A glycine, with no side chain to shield its backbone, lay on a strand of the binding site on the target, a Streptomyces protein of peptidase inhibitor family I36. Alongside the strands ran a loop bearing a leucine, an aspartate and two tyrosines. The starting binder was a helical miniprotein of 79 residues. All structures and outcomes below were computed, and none was tested experimentally.

Target sequence: MASPENARPRWKTRLAPLGVAAAAVLSMTGAQPAAADTQGSTCPYPYVCFYNSLDYYGTYFQRYRDVTSTYQSVPARSGYLTVVNTRNDDVAYVRYIFNGQTQVQCMRPGTSFGVTNGRATGIRISSSSTC

Starting binder: MTEEERRAVKNRAEILLEILEANIRGEQVSLEVMKQYHKAYANPVVKSYAERKLGKDLHNMPSEELARRLEEILEELSQ

Each round edited the parent sequence, meaning the best design up to that point.

## Round 1: L16F+E27R+Q28V+L31F

Binder Q28 hydrogen-bonded to target T111 and the backbone of C106 and R108, while L31 rested against target V84, T86, G110 and T111. Binder L16 and E27 made only glancing contacts. Predicted binding was weaker after the edits, which were dropped.

The binder docked differently, with F16 on target L54, R27 grazing F98, V28 on F98 and V115, and F31 on D37, T111 and S112. Valine cannot supply glutamine's side-chain hydrogen bonds, and phenylalanine may have been too large for the leucine's place.

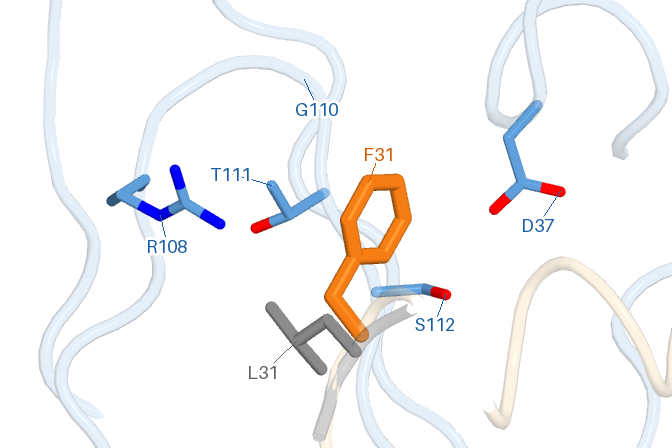
L31F near target D37, T111 and S112, with the old binder overlaid on the new placement (old side chain gray, new orange, target residues blue). Each close-up shows one of several predicted models, with close polar atoms joined by dashes; the text follows the consensus of the predictions, so the two can differ.

## Round 2: Q28V+L31S+Y37R+H38I

Binder Q28 and L31 met the strands around target T111, while Y37 lay against target D55, and H38 against Y56 and Y57. By the model, the variant was far less likely to bind, and the parent sequence stayed.

No reliable placement emerged. Disturbing the contacts with both strands and loop probably left too little to hold the binder.

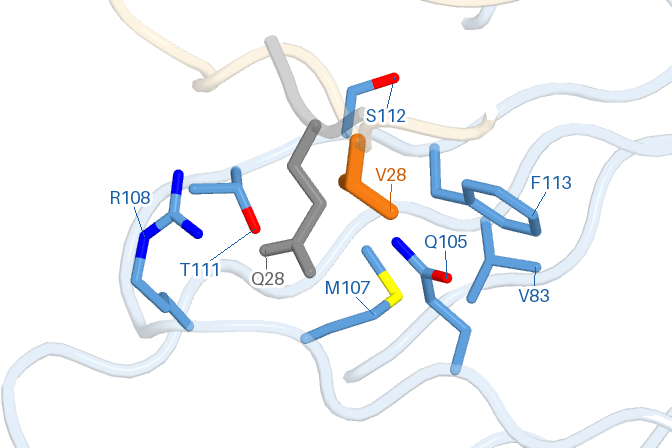
Q28V near target M107, R108 and T111, with the variant superimposed on the earlier complex.

## Round 3: G26L+V29T+M34I+H38I

The backbones of binder G26 and V29 hydrogen-bonded to target Q105 and S112, respectively, and M34 and H38 both leaned on target Y56. The modelled interface deteriorated sharply, so the edits were discarded.

The new contacts could not be assigned. Replacing glycine may have strained the binder's loop, and the branched isoleucines may have fitted poorly against the target's tyrosines.

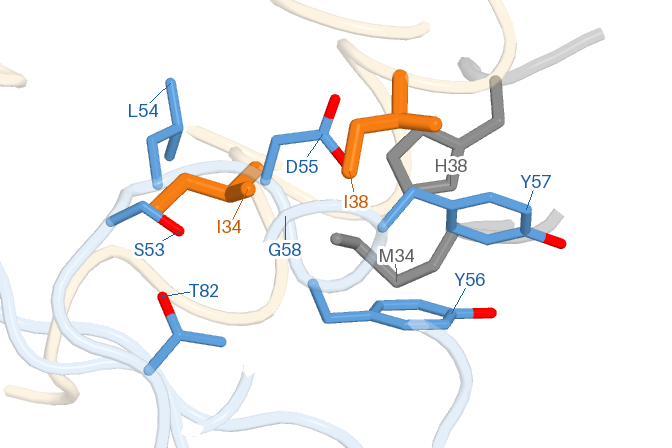
M34I+H38I near target D55, Y56 and Y57, with the variant overlaid on the earlier complex.

## Round 4: N23H+Q28Y

Binder N23 hydrogen-bonded to target Y80 and the G114 backbone, and Q28 to C106, R108 and T111. With rings replacing both amides, predicted binding was much weaker, and the parent sequence was retained.

The model could not settle on an arrangement. A plausible cause was that tyrosine could not reproduce the closely spaced hydrogen bonds of glutamine, although H23 may have contributed.

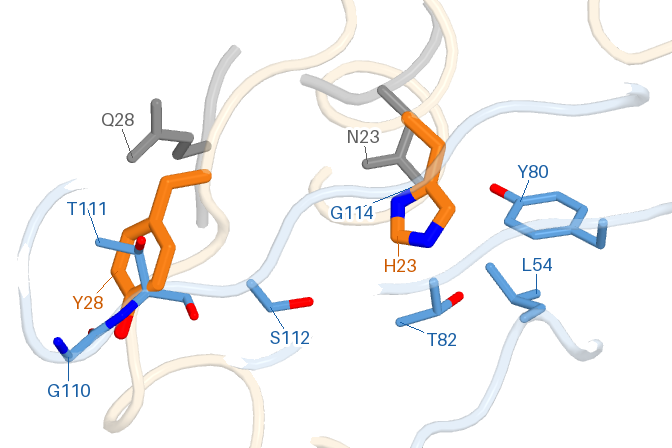
N23H+Q28Y near target Y80, T111 and G114, with the variant placed as in the earlier complex.

## Round 5: N23F+S63Y

N23, in the binder's first helix, bonded to target Y80 and G114, and S63, in the fourth, to target T116. The modelled interface improved, and this variant became the parent sequence.

The binder shifted, laying F23 across target S112, F113 and G114. Y63 contacted target L54, G114, V115 and T116, and bonded to T116 through its backbone. A strand glycine leaves a flat surface that an aromatic ring can cover, which may explain the gain, though neither edit was tested alone.

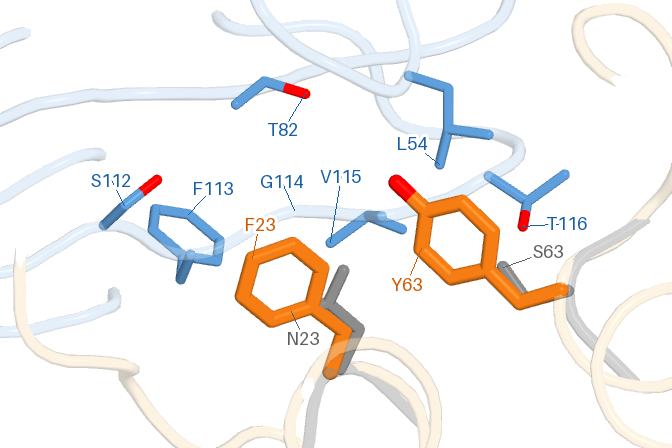
N23F+S63Y near target L54 and S112 to T116, with the old binder overlaid on the new placement.

## Round 6: A42S+H59F

Binder H59, in a loop, touched target D55 and bonded through its backbone to Y80, whereas A42 had no lasting contact. Predicted binding was essentially unchanged, and the edits were not kept.

F59 lay against target L54 and D55, S42 remained unengaged, and binder Y41 lost contact with target Y57. The gains and losses may have cancelled.

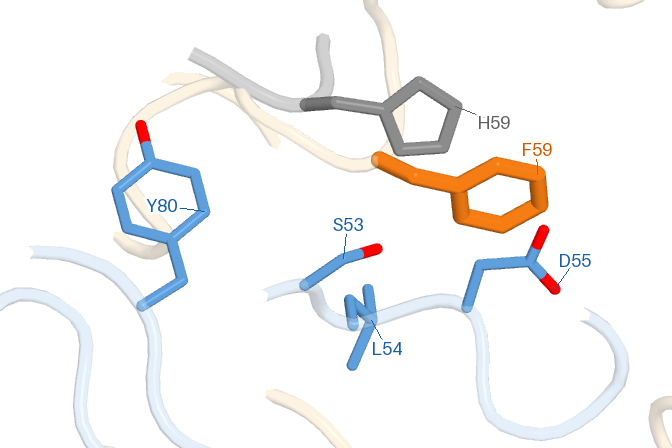
H59F beside target S53, L54, D55 and Y80.

## Round 7: F23N+Y63N

Together, binder F23 and Y63 covered the target strand from S112 to T116. Two asparagines in their place made the design less likely to bind, by the model, and were rejected.

The binder shifted, with N23 hydrogen-bonding to the backbone of target G114 and N63 to T116. These bonds apparently did not repay the loss of aromatic packing.

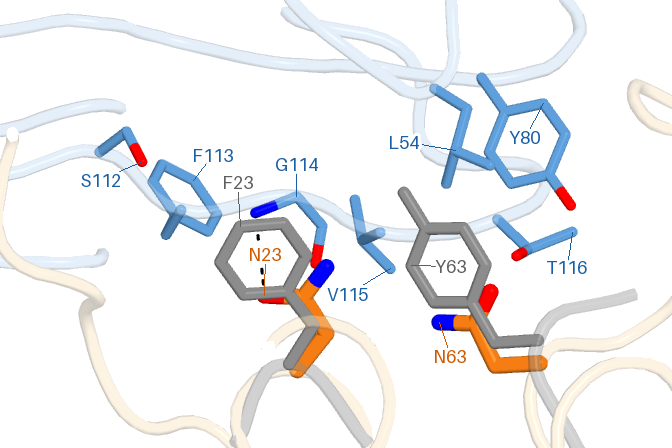
F23N+Y63N beside target L54, G114 and T116.

## Round 8: E14D+E32R

Neither binder glutamate, E14 in the first helix or E32 in the second, touched the target consistently. The modelled interface was about as good as before, and the parent sequence stood.

D14 and R32 found no stable partners either, which probably explained why even a charge reversal mattered little.

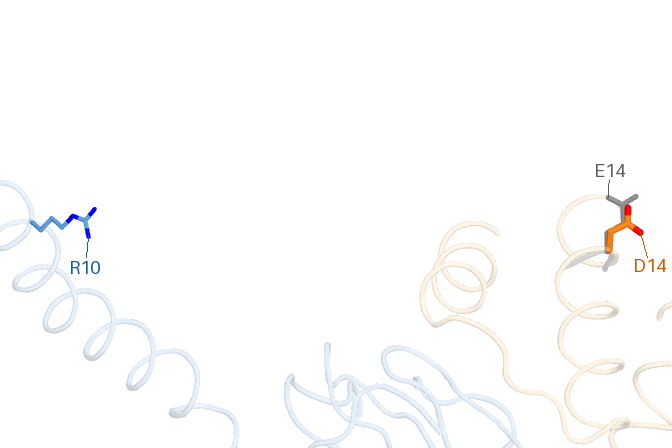
E14D shown with target R10.

## Round 9: E14R+E32Q

The same two binder glutamates, both outside the interface, became arginine and glutamine. By the model, binding was about equally likely, and the edits were set aside.

Neither new side chain engaged the target, although binder N60 gained a contact with target Y80. Charge at these positions seemed unimportant.

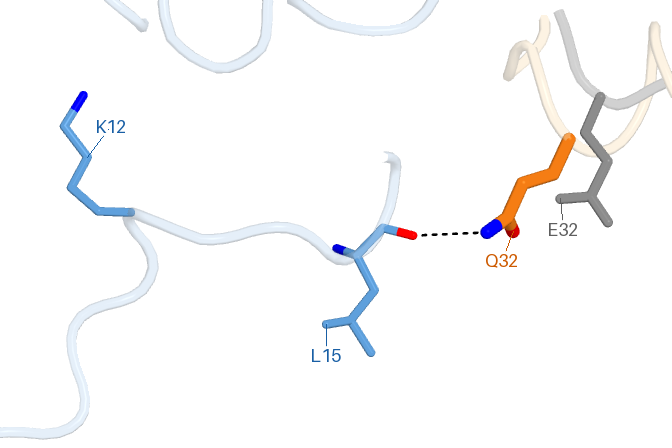
E32Q shown with target K12 and L15.

## Round 10: L20V+Y63S

Binder L20 only brushed target L54, while Y63 lay against L54 and G114 to T116. Predicted binding was stronger, and both edits were carried forward.

V20 still grazed target L54, and S63 hydrogen-bonded to Y80 and T116. As the binder shifted, its P62 met target T116, N60 bonded to the N52 backbone, and the K35 backbone bonded to Y56. Smaller side chains may have allowed a closer fit. The design now differed from the start only by L20V+N23F, so its advantage did not require Y63.

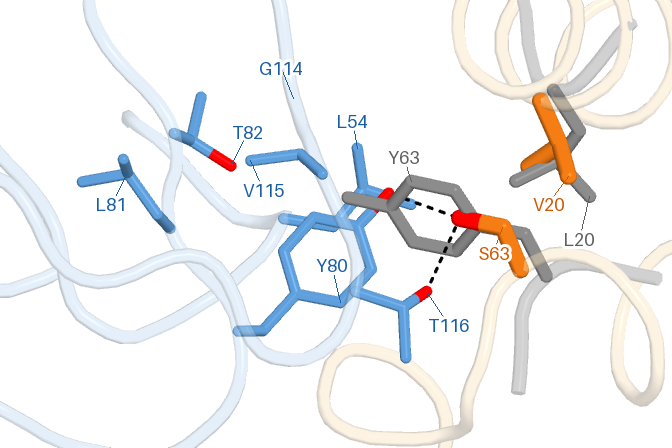
L20V+Y63S beside target L54, Y80 and T116.

## Round 11: V9I+R12W+N60Q+E71K

Of these binder residues, only N60 had a persistent contact, its hydrogen bond to the backbone of target N52. The variant was more likely to bind, by the model, and replaced the parent sequence.

Q60 rested on target S53, and the backbone of binder H59 gained a bond to that serine, while binder K35 lost its bond to target Y56. The other new residues made no regular contact. A better-seated loop was one possible explanation, but effects within the binder's helices could not be excluded.

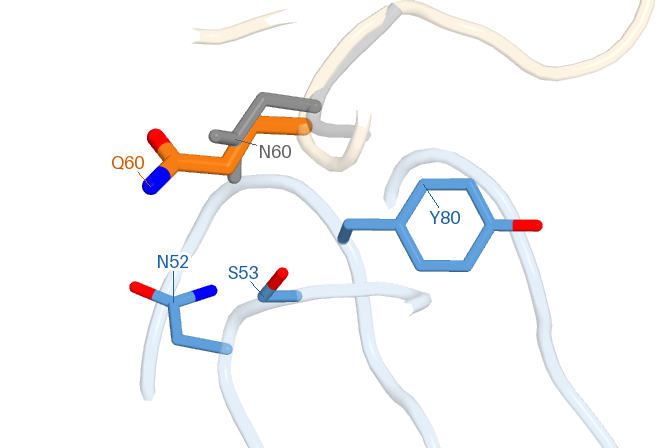
N60Q beside target N52, S53 and Y80.

## Round 12: F23I+H38W

Binder F23 covered target L54, S112, F113 and G114, and H38 hydrogen-bonded to target D55 while touching Y56 and Y57. A large deterioration of the modelled interface followed, and neither edit was kept.

I23 reached only target G114, and W38 contacted the same loop residues as histidine without the hydrogen bond. Binder L16 also lost target L54, and H59 its bond to S53. Reduced strand coverage, the missing bond to D55, or both could have been responsible.

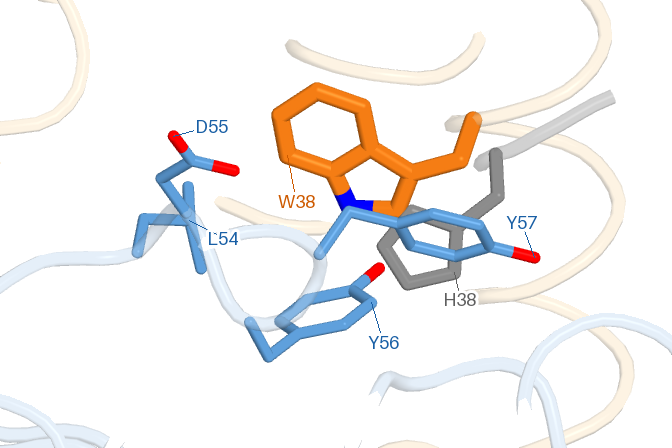
H38W beside target D55, Y56 and Y57.

## Round 13: Q28K+Q60Y

Binder Q28 held its bonds to target C106, R108 and T111, and Q60 touched target S53. Predicted binding became far weaker, leaving the parent sequence in place.

The complex was too uncertain to interpret. Lysine can donate hydrogen bonds but cannot accept them as an amide does, so it was probably a poor substitute. The bulk of Y60 may also have interfered.

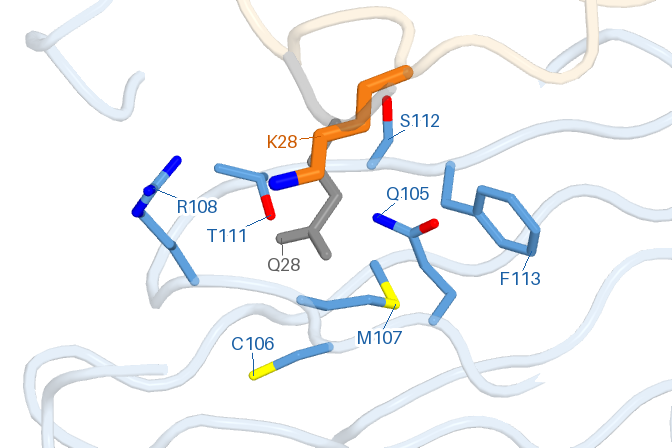
Q28K beside target C106, R108 and T111.

## Round 14: E27L+Q28Y+A42V+L66F

Binder E27 skimmed target S112 and F113, next to Q28 and its bonds to C106, R108 and T111. Binder A42 and L66 lay outside the interface. The model made this variant much less likely to bind, and it was discarded.

No dependable docking was found. As in round 4, Q28Y was the natural suspect, though the other edits could have disturbed the binder's fold.

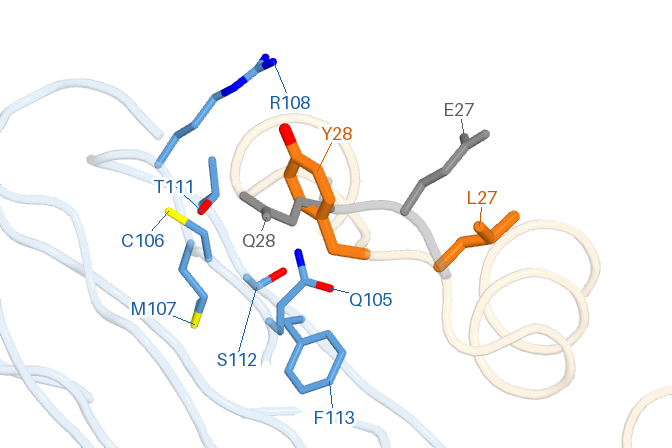
E27L+Q28Y beside target R108, T111, S112 and F113.

## Round 15: Q28N+V29H+H59S+P62L

In one binder loop, Q28 bridged target C106, R108 and T111, and V29 paired with the S112 backbone. In another, H59 engaged target S53 to D55 and P62 touched T116. The modelled interface deteriorated greatly, and the parent sequence was unchanged.

N28, one carbon shorter than glutamine, kept target R108 and T111 but lost C106 and M107. H29 preserved the backbone pairing and L62 the T116 contact, whereas S59 made only faint contacts. Elsewhere, binder F23 moved off target S112 and onto Y80, and Q60 left S53. Shortening residues 28 and 59 seemed the likeliest cause.

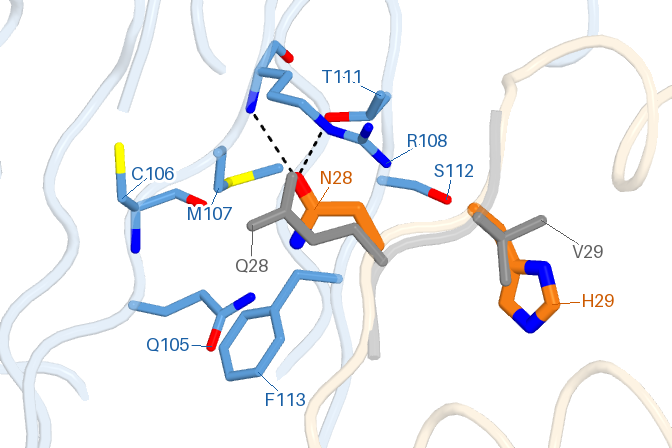
Q28N+V29H beside target C106, R108, T111 and S112.

## Round 16: F23S+Q28I+H59N+S63P

Binder F23 and Q28 sat on the target strands, H59 on target S53 to D55, and S63 bonded to Y80 and T116. Predicted binding was much weaker, and the edits were dropped.

The binder's position was left unresolved. The edits removed a ring at 23, an amide at 28, and both the hydroxyl and backbone NH at 63, probably undoing several contacts at once.

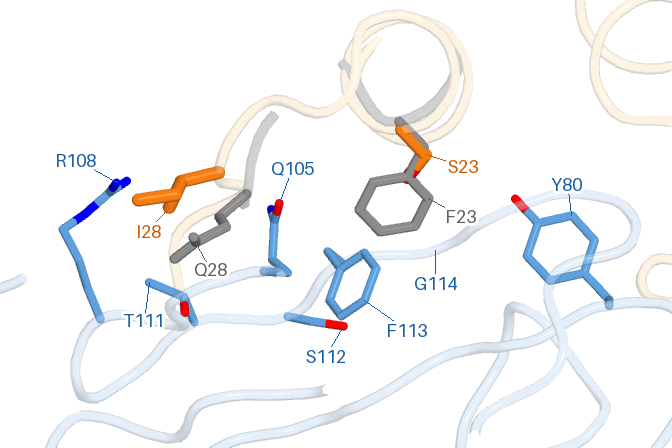
F23S+Q28I near target R108, T111 and G114, with the variant superimposed on the earlier complex.

## The best design and the target's preferences

The best design came from round 11 and carried V9I+R12W+L20V+N23F+N60Q+E71K. Its interface was modelled with confidence, and its predicted binding was far stronger than that of the starting binder.

Final binder: MTEEERRAIKNWAEILLEIVEAFIRGEQVSLEVMKQYHKAYANPVVKSYAERKLGKDLHQMPSEELARRLKEILEELSQ

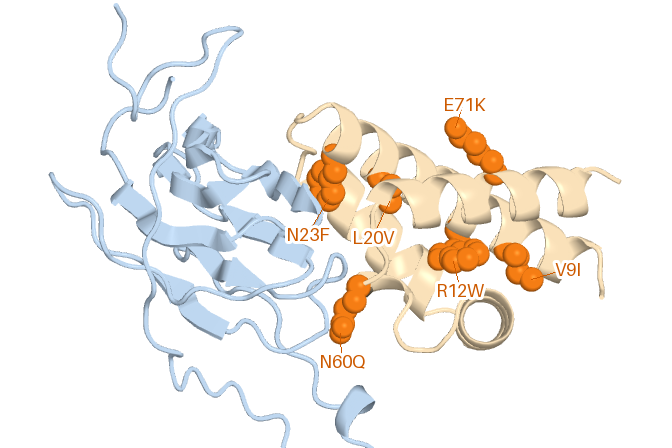
The final complex, with the target pale blue, the binder pale orange and side chains that differ from the start as orange spheres.

Because edits always came in groups, preferences at single positions remained inferences. Along the target strands, the predictions favored phenylalanine at binder position 23, covering target S112 to G114 and reaching L54, and glutamine at 28, long enough to bond to C106, R108 and T111. The backbone at binder position 29 paired with target S112, and leucine at 31 fitted against V84, T86, G110 and T111.

Against the target loop from S53 to Y57, the favored design placed methionine at 34, histidines at 38 and 59 for both packing and hydrogen bonding, and glutamine at 60. Proline at 62 and a small, polar serine at 63 met target T116. Binder positions 14 and 32 tolerated changes of charge. The predictions favored leaving binder Q28, F23, L31 and H38 in place, since every variant that replaced one of them was less likely to bind, by the model.